The target was a YjcQ family protein from Bacillota.

Target sequence: MNRKRAMYALLREIERGNEPTFKDFGLTNEMFGEIVELAMNEKLIADAIVKRAGCGNKVIYVILSNAKITMRGLDYLEENSALKKAYKGVKEIISWIH

Starting nanobody, numbered sequentially along the chain: QVQLQESGGGLVQAGGSLRLSCAASGTISSFFAMGWYRQAPGKEREFVATIITSGYTNYADSVKGRFTISRDNAKNTVYLQMNSLKPEDTAVYYCAVGDNYLNEKSLRADYWGQGTQVTVSS

Predicted starting complex, target first:
Amino acid sequence: MNRKRAMYALLREIERGNEPTFKDFGLTNEMFGEIVELAMNEKLIADAIVKRAGCGNKVIYVILSNAKITMRGLDYLEENSALKKAYKGVKEIISWIH
Amino acid sequence: QVQLQESGGGLVQAGGSLRLSCAASGTISSFFAMGWYRQAPGKEREFVATIITSGYTNYADSVKGRFTISRDNAKNTVYLQMNSLKPEDTAVYYCAVGDNYLNEKSLRADYWGQGTQVTVSS
Repeated sequence: MNRKRAMYALLREIERGNEPTFKDFGLTNEMFGEIVELAMNEKLIADAIVKRAGCGNKVIYVILSNAKITMRGLDYLEENSALKKAYKGVKEIISWIH
Repeated sequence: QVQLQESGGGLVQAGGSLRLSCAASGTISSFFAMGWYRQAPGKEREFVATIITSGYTNYADSVKGRFTISRDNAKNTVYLQMNSLKPEDTAVYYCAVGDNYLNEKSLRADYWGQGTQVTVSS
């Protein structure tokens, strides 16, 4: 899985006001949660929820309903503008990142 | 096209029990989240319970300890065991499924059932 393309697709869909799911990315819930957490930790998005619980601190669920792109996230999209032409939208994420 | 069919509703006296079932057809994939919502006359649709593929569950406070949600992934079916029923549980109960998590603040199910009436008499 191409993590740079996955991050770009995540940020672009959130910037568009969409709520992509782990299945849109062809990822496990754990791997999707890791990408969302990275985006939040790098301050590229805000107000996403990644719930972890249990002994292994596993991802239980991800909620993007209130997620917002930040100014830093918009800068990220602009700095990676070469990916803009390649990314075709949510229906094409799986083929693009795998 | 995915279709959801609820069953198991009916009329029951207070203190009684009902078991709701909802089978999904038109897909071979399991949904991440399956759950139940309800709507009483003149009220907004409200969350009842959810269960995800890992078996993690969540319940509305009003039903905790009385209702139990379960699922059978092989049959693509979700169940709601409702015990110690009260008149305030009277509502149309809707099955909901999707790949987004279901909770009290989310009505973002991918598919909804047509609903089954539950009536609890005093």

Every structure described here, and every gain, loss or lack of change in binding, was a computational estimate rather than a measurement.

## Trial 1: Asp99Lys and Arg108Lys

In the nanobody's CDR3, Asp99 lay against target Lys23 and formed a salt bridge with it, while Arg108 paired with target Glu19. In the prediction, the two mutations seemed to hurt binding badly. The variant could not be placed reliably on the target, and the starting sequence remained the working design. A lysine facing Lys23 would probably be repelled, although the two changes were not separated.

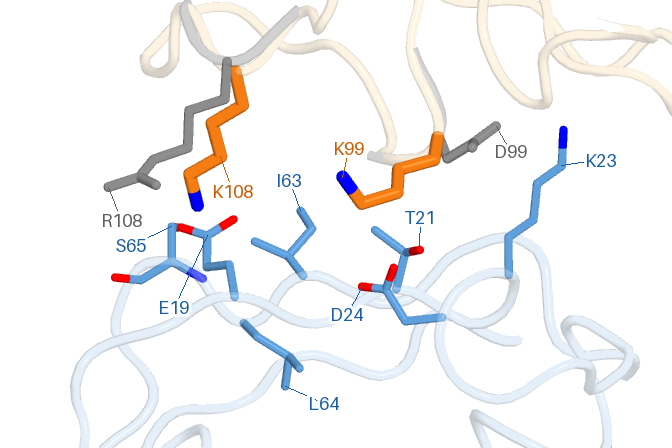
Asp99Lys and Arg108Lys near target Lys23 and Glu19, overlaid on the earlier pose, with old side chains gray, new ones orange and target residues blue. Dashes in these pictures mark polar contacts in a single prediction; the text counts only contacts that most of the models share.

## Trial 2: Asn100Arg

Asn100, in CDR3, only grazed Glu19 and Thr21 in a target loop. The predicted consequence was greatly strengthened binding, and this variant became the working design. Arg100 rested against both residues, formed a salt bridge with Glu19 and hydrogen-bonded to its backbone. Arginine's length and positive charge apparently suited an acidic site that asparagine could hardly reach.

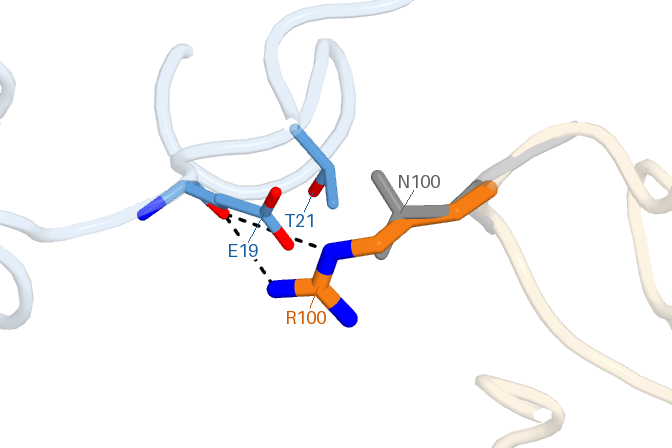
Asn100Arg with target Glu19 and Thr21.

## Trial 3: Phe32Leu

Phe32, in CDR1, sat against the target's helical residues Phe22 and Asn29 and its strand residue Tyr61. The substitution sharply reduced modelled affinity and was dropped. Leu32 kept only the Phe22 contact, and a new contact between nanobody Asp99 and Phe22 did not compensate. Leucine is hydrophobic too, but it probably lacked the broad ring needed to span all three partners.

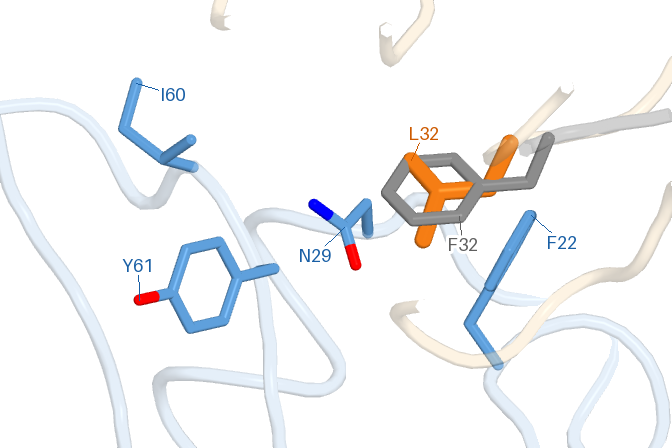
Phe32Leu with target Phe22, Asn29, Ile60 and Tyr61.

## Trial 4: Tyr101Asn and Arg108Leu

Tyr101, in CDR3, covered target Tyr61 and Ile63, and Arg108 made its salt bridge to target Glu19. This mutant's predicted binding was greatly diminished, so it was discarded. No dependable binding arrangement emerged. Losing either the aromatic surface or the charge pair could have been responsible.

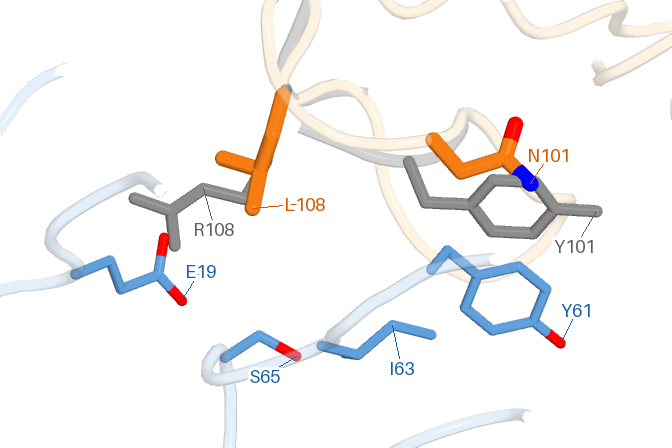
Tyr101Asn and Arg108Leu, overlaid on the earlier pose, near target Glu19, Tyr61 and Ile63.

## Trial 5: Ser30Tyr

Ser30, in CDR1, hydrogen-bonded through its backbone to target Lys23. Computed binding deteriorated relative to the working design, and serine stayed. Tyr30 preserved the hydrogen bond and also leaned against Lys23, so the contacts did not explain the loss. An extra contact was no guarantee of a better design.

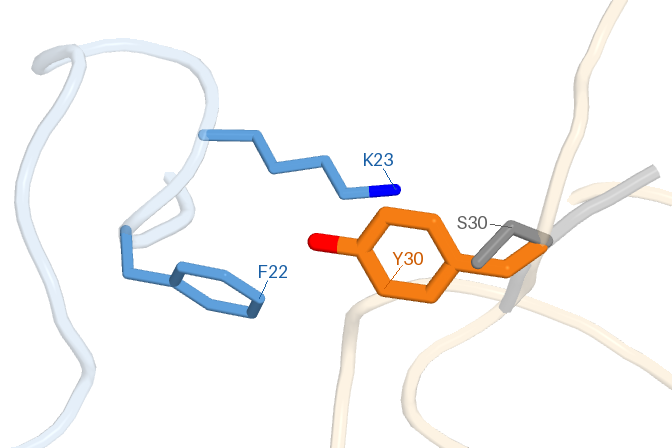
Ser30Tyr with target Phe22 and Lys23.

## Trial 6: Arg100Gly

Arg100 touched target Thr21 and held target Glu19 by a salt bridge and a hydrogen bond to the backbone. Carrying glycine instead, the nanobody was predicted to bind far worse, so arginine was retained. Gly100 merely brushed Thr21 and lost Glu19 entirely. Together with trial 2, this suggested that the arginine side chain itself supplied the benefit.

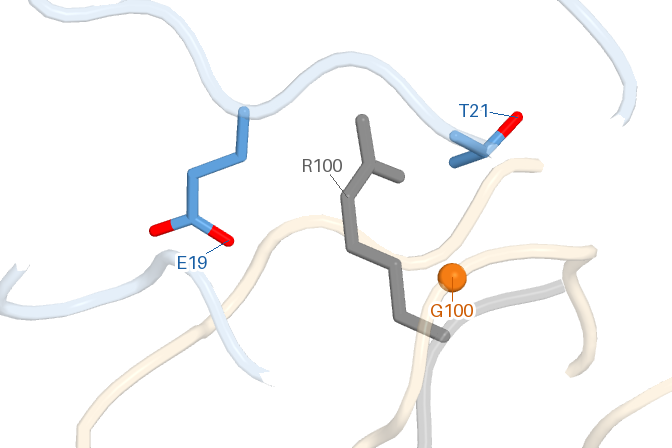
Arg100Gly with target Glu19 and Thr21.

## Trial 7: Phe32Thr and Tyr101Phe

Phe32 contacted target Phe22, Asn29 and Tyr61, while Tyr101 met target Tyr61 and Ile63. The pair appeared very damaging to modelled binding and was not kept. The variant's position on the target was uncertain. Shrinking residue 32 was a plausible cause, given trial 3, but the effect of removing Tyr101's hydroxyl remained unknown.

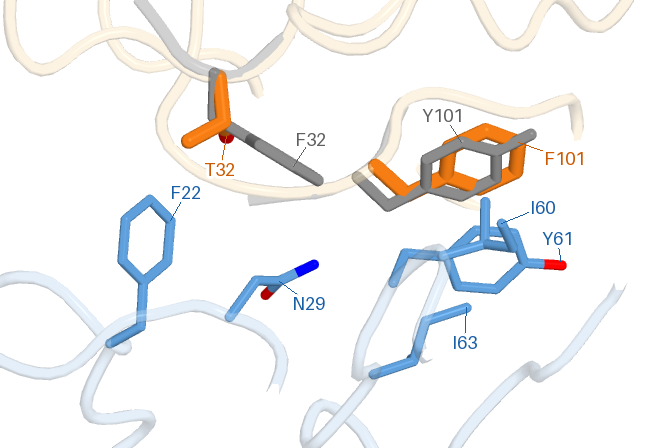
Phe32Thr and Tyr101Phe, overlaid on the earlier pose, near target Phe22, Asn29, Tyr61 and Ile63.

## Trial 8: Tyr56Glu, Tyr101Leu and Arg108Asn

Tyr56, in CDR2, rested on target Ile60 and Tyr61, Tyr101 on target Tyr61 and Ile63, and Arg108 paired with target Glu19. The computed result was severely weakened binding, and the working design stood. No credible complex was obtained. Two rings had left a largely hydrophobic strand and a charge pair had gone, so no single mutation could be blamed.

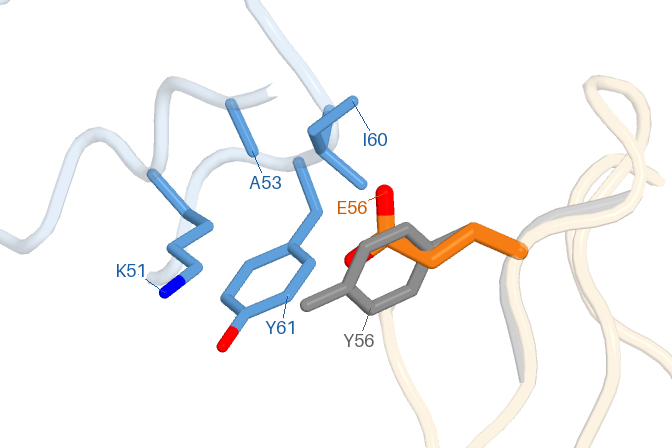
Tyr56Glu, overlaid on the earlier pose, near target Lys51, Ile60 and Tyr61.

## Trial 9: Asp99Asn

Asp99 touched target Lys23 and formed a salt bridge with it. The substitution steeply lowered predicted affinity and was rejected. The nanobody no longer had a well-defined place on the target. Because asparagine is nearly the same size as aspartate but neutral, the negative charge was probably what mattered here.

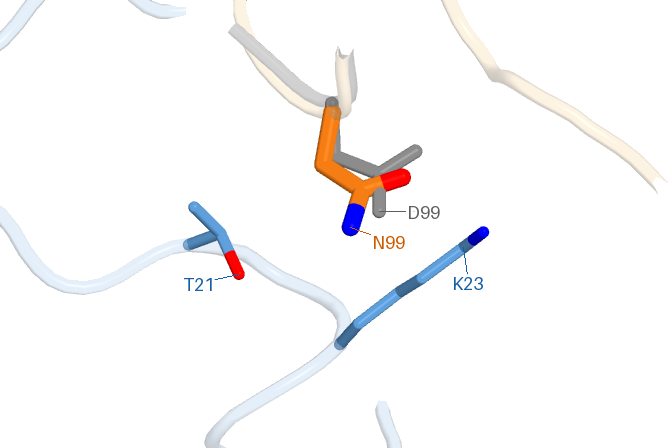
Asp99Asn, overlaid on the earlier pose, near target Thr21 and Lys23.

## Trial 10: Ile52Phe and Arg100Asn

Ile52, in CDR2, contacted target Ile60, and Arg100 engaged target Glu19 and Thr21. Modelled binding of this mutant fell heavily, and neither change was adopted. Its placement was unreliable. Restoring asparagine gave up the gain of trial 2, but the starting design had docked with Asn100, so the bulkier Phe52 may have added crowding.

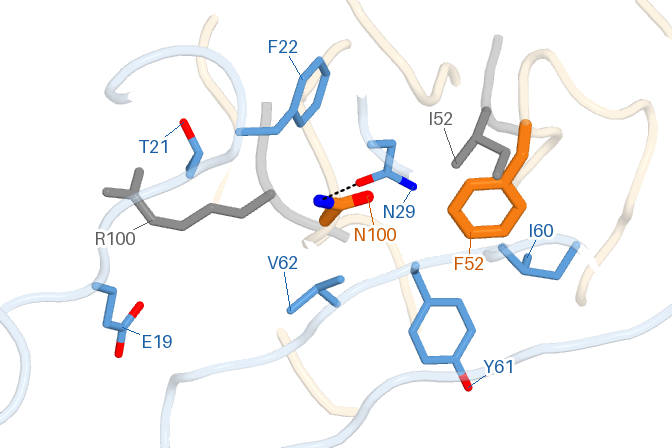
Ile52Phe and Arg100Asn with target Glu19, Thr21 and Ile60.

## Trial 11: Phe32Leu, Tyr56Thr and Tyr101Glu

All three original rings touched target Tyr61, with Phe32 also reaching target Phe22 and Asn29, Tyr56 reaching Ile60, and Tyr101 reaching Ile63. Predicted binding dropped far below that of the working design, which was kept. No trustworthy arrangement was found. Phe32Leu had already been costly alone, and the other changes presumably stripped more cover from the hydrophobic patch.

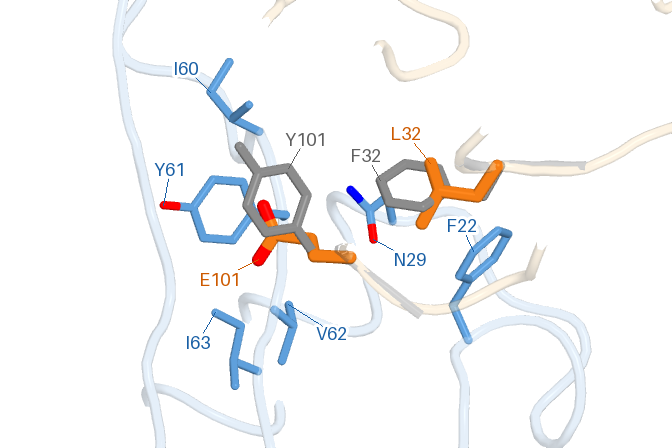
Phe32Leu and Tyr101Glu, overlaid on the earlier pose, near target Phe22, Tyr61 and Ile63.

## Trial 12: Asp99His, Arg100Phe and Tyr101Asn

These consecutive CDR3 residues contacted the target at Lys23, at Glu19 and Thr21, and at Tyr61 and Ile63, respectively. With all three replaced, the nanobody was expected to bind much more weakly and was set aside. The model could not settle how it sat. Both charges had disappeared, and single mutations had suggested that each mattered.

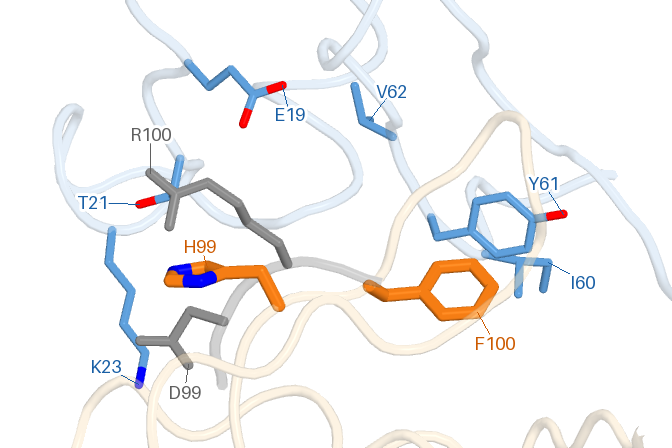
Asp99His and Arg100Phe, overlaid on the earlier pose, near target Glu19, Thr21 and Lys23.

## Trial 13: Ile52Val, Asp99Glu and Tyr101Ser

Ile52 touched target Ile60, Asp99 paired with target Lys23, and Tyr101 lay on target Tyr61 and Ile63. The combination looked very harmful to computed binding and went no further. Its binding geometry was unresolved. Glutamate preserved the charge, but its extra length, the smaller valine or the missing ring could each have spoiled the fit.

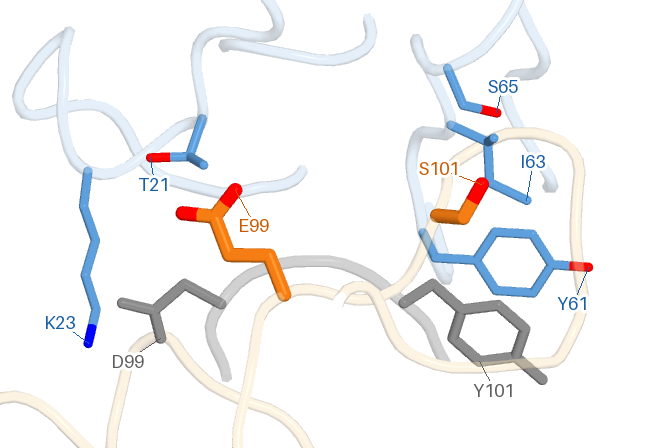
Asp99Glu and Tyr101Ser, overlaid on the earlier pose, near target Lys23, Tyr61 and Ile63.

## Trial 14: Asn58Asp and Asn103His

Asn58, in CDR2, had no persistent contact with the target, and Asn103, in CDR3, barely reached target Ile63. The predicted effect was stronger binding, and both mutations entered the working design. His103 now rested on Ile63, while Asp58 still made no lasting contact. The histidine ring plausibly extended coverage of the strand, though a contribution from Asp58 could not be excluded.

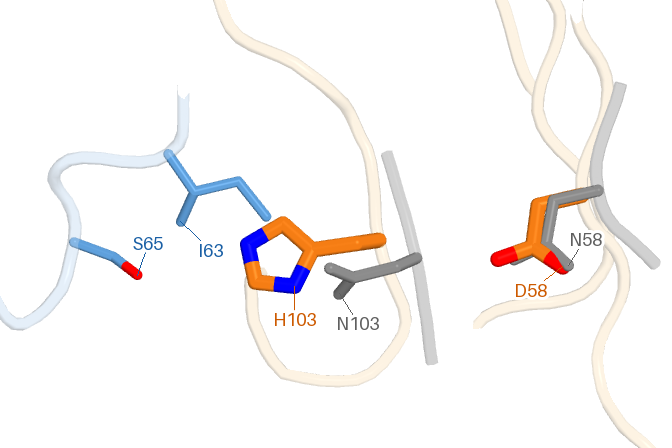
Asn58Asp and Asn103His, with target Ile63 and Ser65.

## Trial 15: Ile52Val, Tyr56Ile and Arg100Ser

Ile52 and Tyr56 both touched target Ile60, and Tyr56 also met target Tyr61. Arg100 lay against target Glu19 and Thr21, hydrogen-bonding to the Glu19 backbone. These substitutions greatly reduced computed affinity and were abandoned. The variant could not be docked with confidence. Losing arginine was a likely contributor, leaving the cost of the smaller CDR2 side chains unclear.

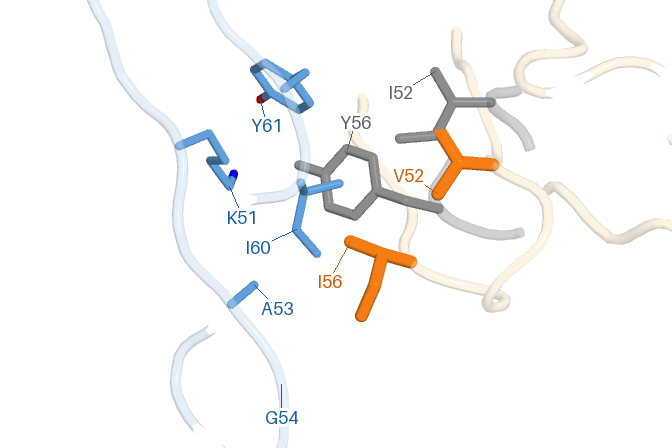
Ile52Val and Tyr56Ile with target Lys51, Ile60 and Tyr61.

## Trial 16: Met34Ser

Met34, in CDR1, made no consistent contact with the target. The mutant's predicted binding was essentially preserved, and the working design stayed unchanged. Ser34 did not engage the target either, which probably explained why so different a side chain mattered so little.

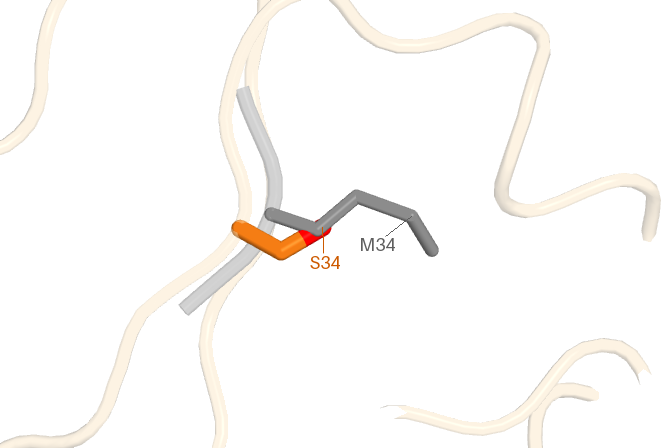
Met34Ser, with no target residue close enough to be drawn.

## Trial 17: Ala33Ser, Met34Ser and Leu102Phe

Neither Ala33 and Met34 in CDR1 nor Leu102 in CDR3 touched the target steadily. Modelled binding improved over the working design, and all three mutations were kept. The new side chains made no steady target contact either, but nanobody His103 gained a hydrogen bond to Ser65 in a target loop. A subtle shift of CDR3 may have been responsible. Met34Ser had been neutral alone, which pointed toward the other two mutations or the combination.

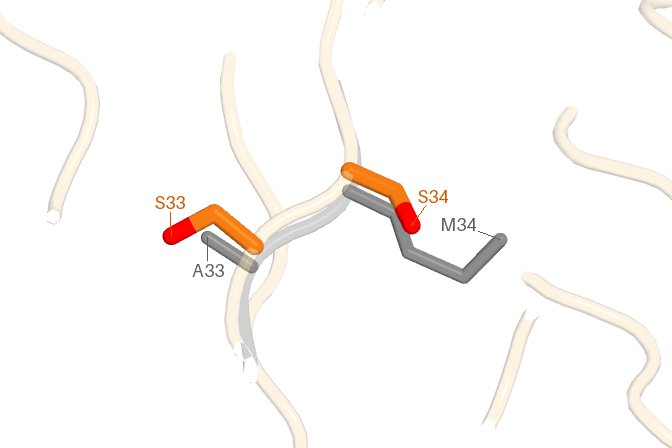
Ala33Ser and Met34Ser, with no target residue close enough to be drawn.

## The final design and the target's preferences

The best design overall carried Ala33Ser, Met34Ser, Asn58Asp, Asn100Arg, Leu102Phe and Asn103His. It was predicted to bind far better than the starting nanobody, with a confidently modelled interface.

Final sequence: QVQLQESGGGLVQAGGSLRLSCAASGTISSFFSSGWYRQAPGKEREFVATIITSGYTDYADSVKGRFTISRDNAKNTVYLQMNSLKPEDTAVYYCAVGDRYFHEKSLRADYWGQGTQVTVSS

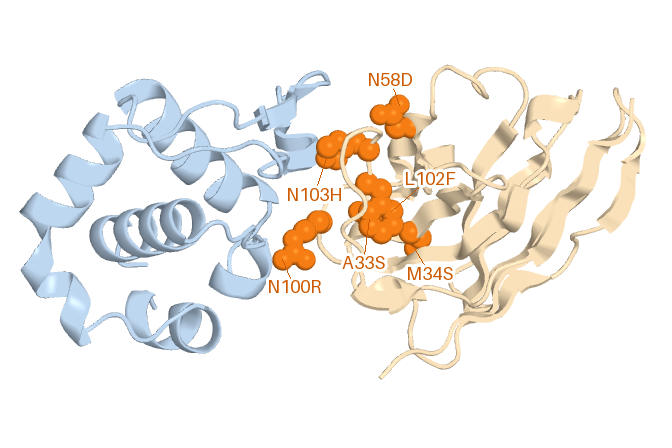
The whole final complex, with the target pale blue, the nanobody pale orange and side chains differing from the start as orange spheres.

The predictions favored complementary charges at one part of the site: nanobody Asp99 opposite target Lys23, and the long, positive Arg100 beside target Glu19 and Thr21. Arg100's salt bridge was no longer evident in the final model, but its packing and its hydrogen bond to the Glu19 backbone persisted. Nanobody Arg108 still paired with Glu19, though it was never mutated alone.

At the neighboring hydrophobic patch, the predictions favored aromatic cover, most clearly nanobody Phe32 across target Phe22, Asn29 and Tyr61. The nanobody's Ile52, Tyr56 and Tyr101 covered the target's Ile60, Tyr61 and Ile63, and every variant altering them fared much worse, always with other mutations present. Nanobody His103 extended this surface to target Ile63 and Ser65.

The changes to avoid, by these predictions, were removing the charge at nanobody position 99 or 100, shrinking Phe32, putting a bulky tyrosine in place of Ser30, and replacing several contact residues at once. Predicted gains came from keeping the established contacts and changing positions that had touched the target weakly or not at all.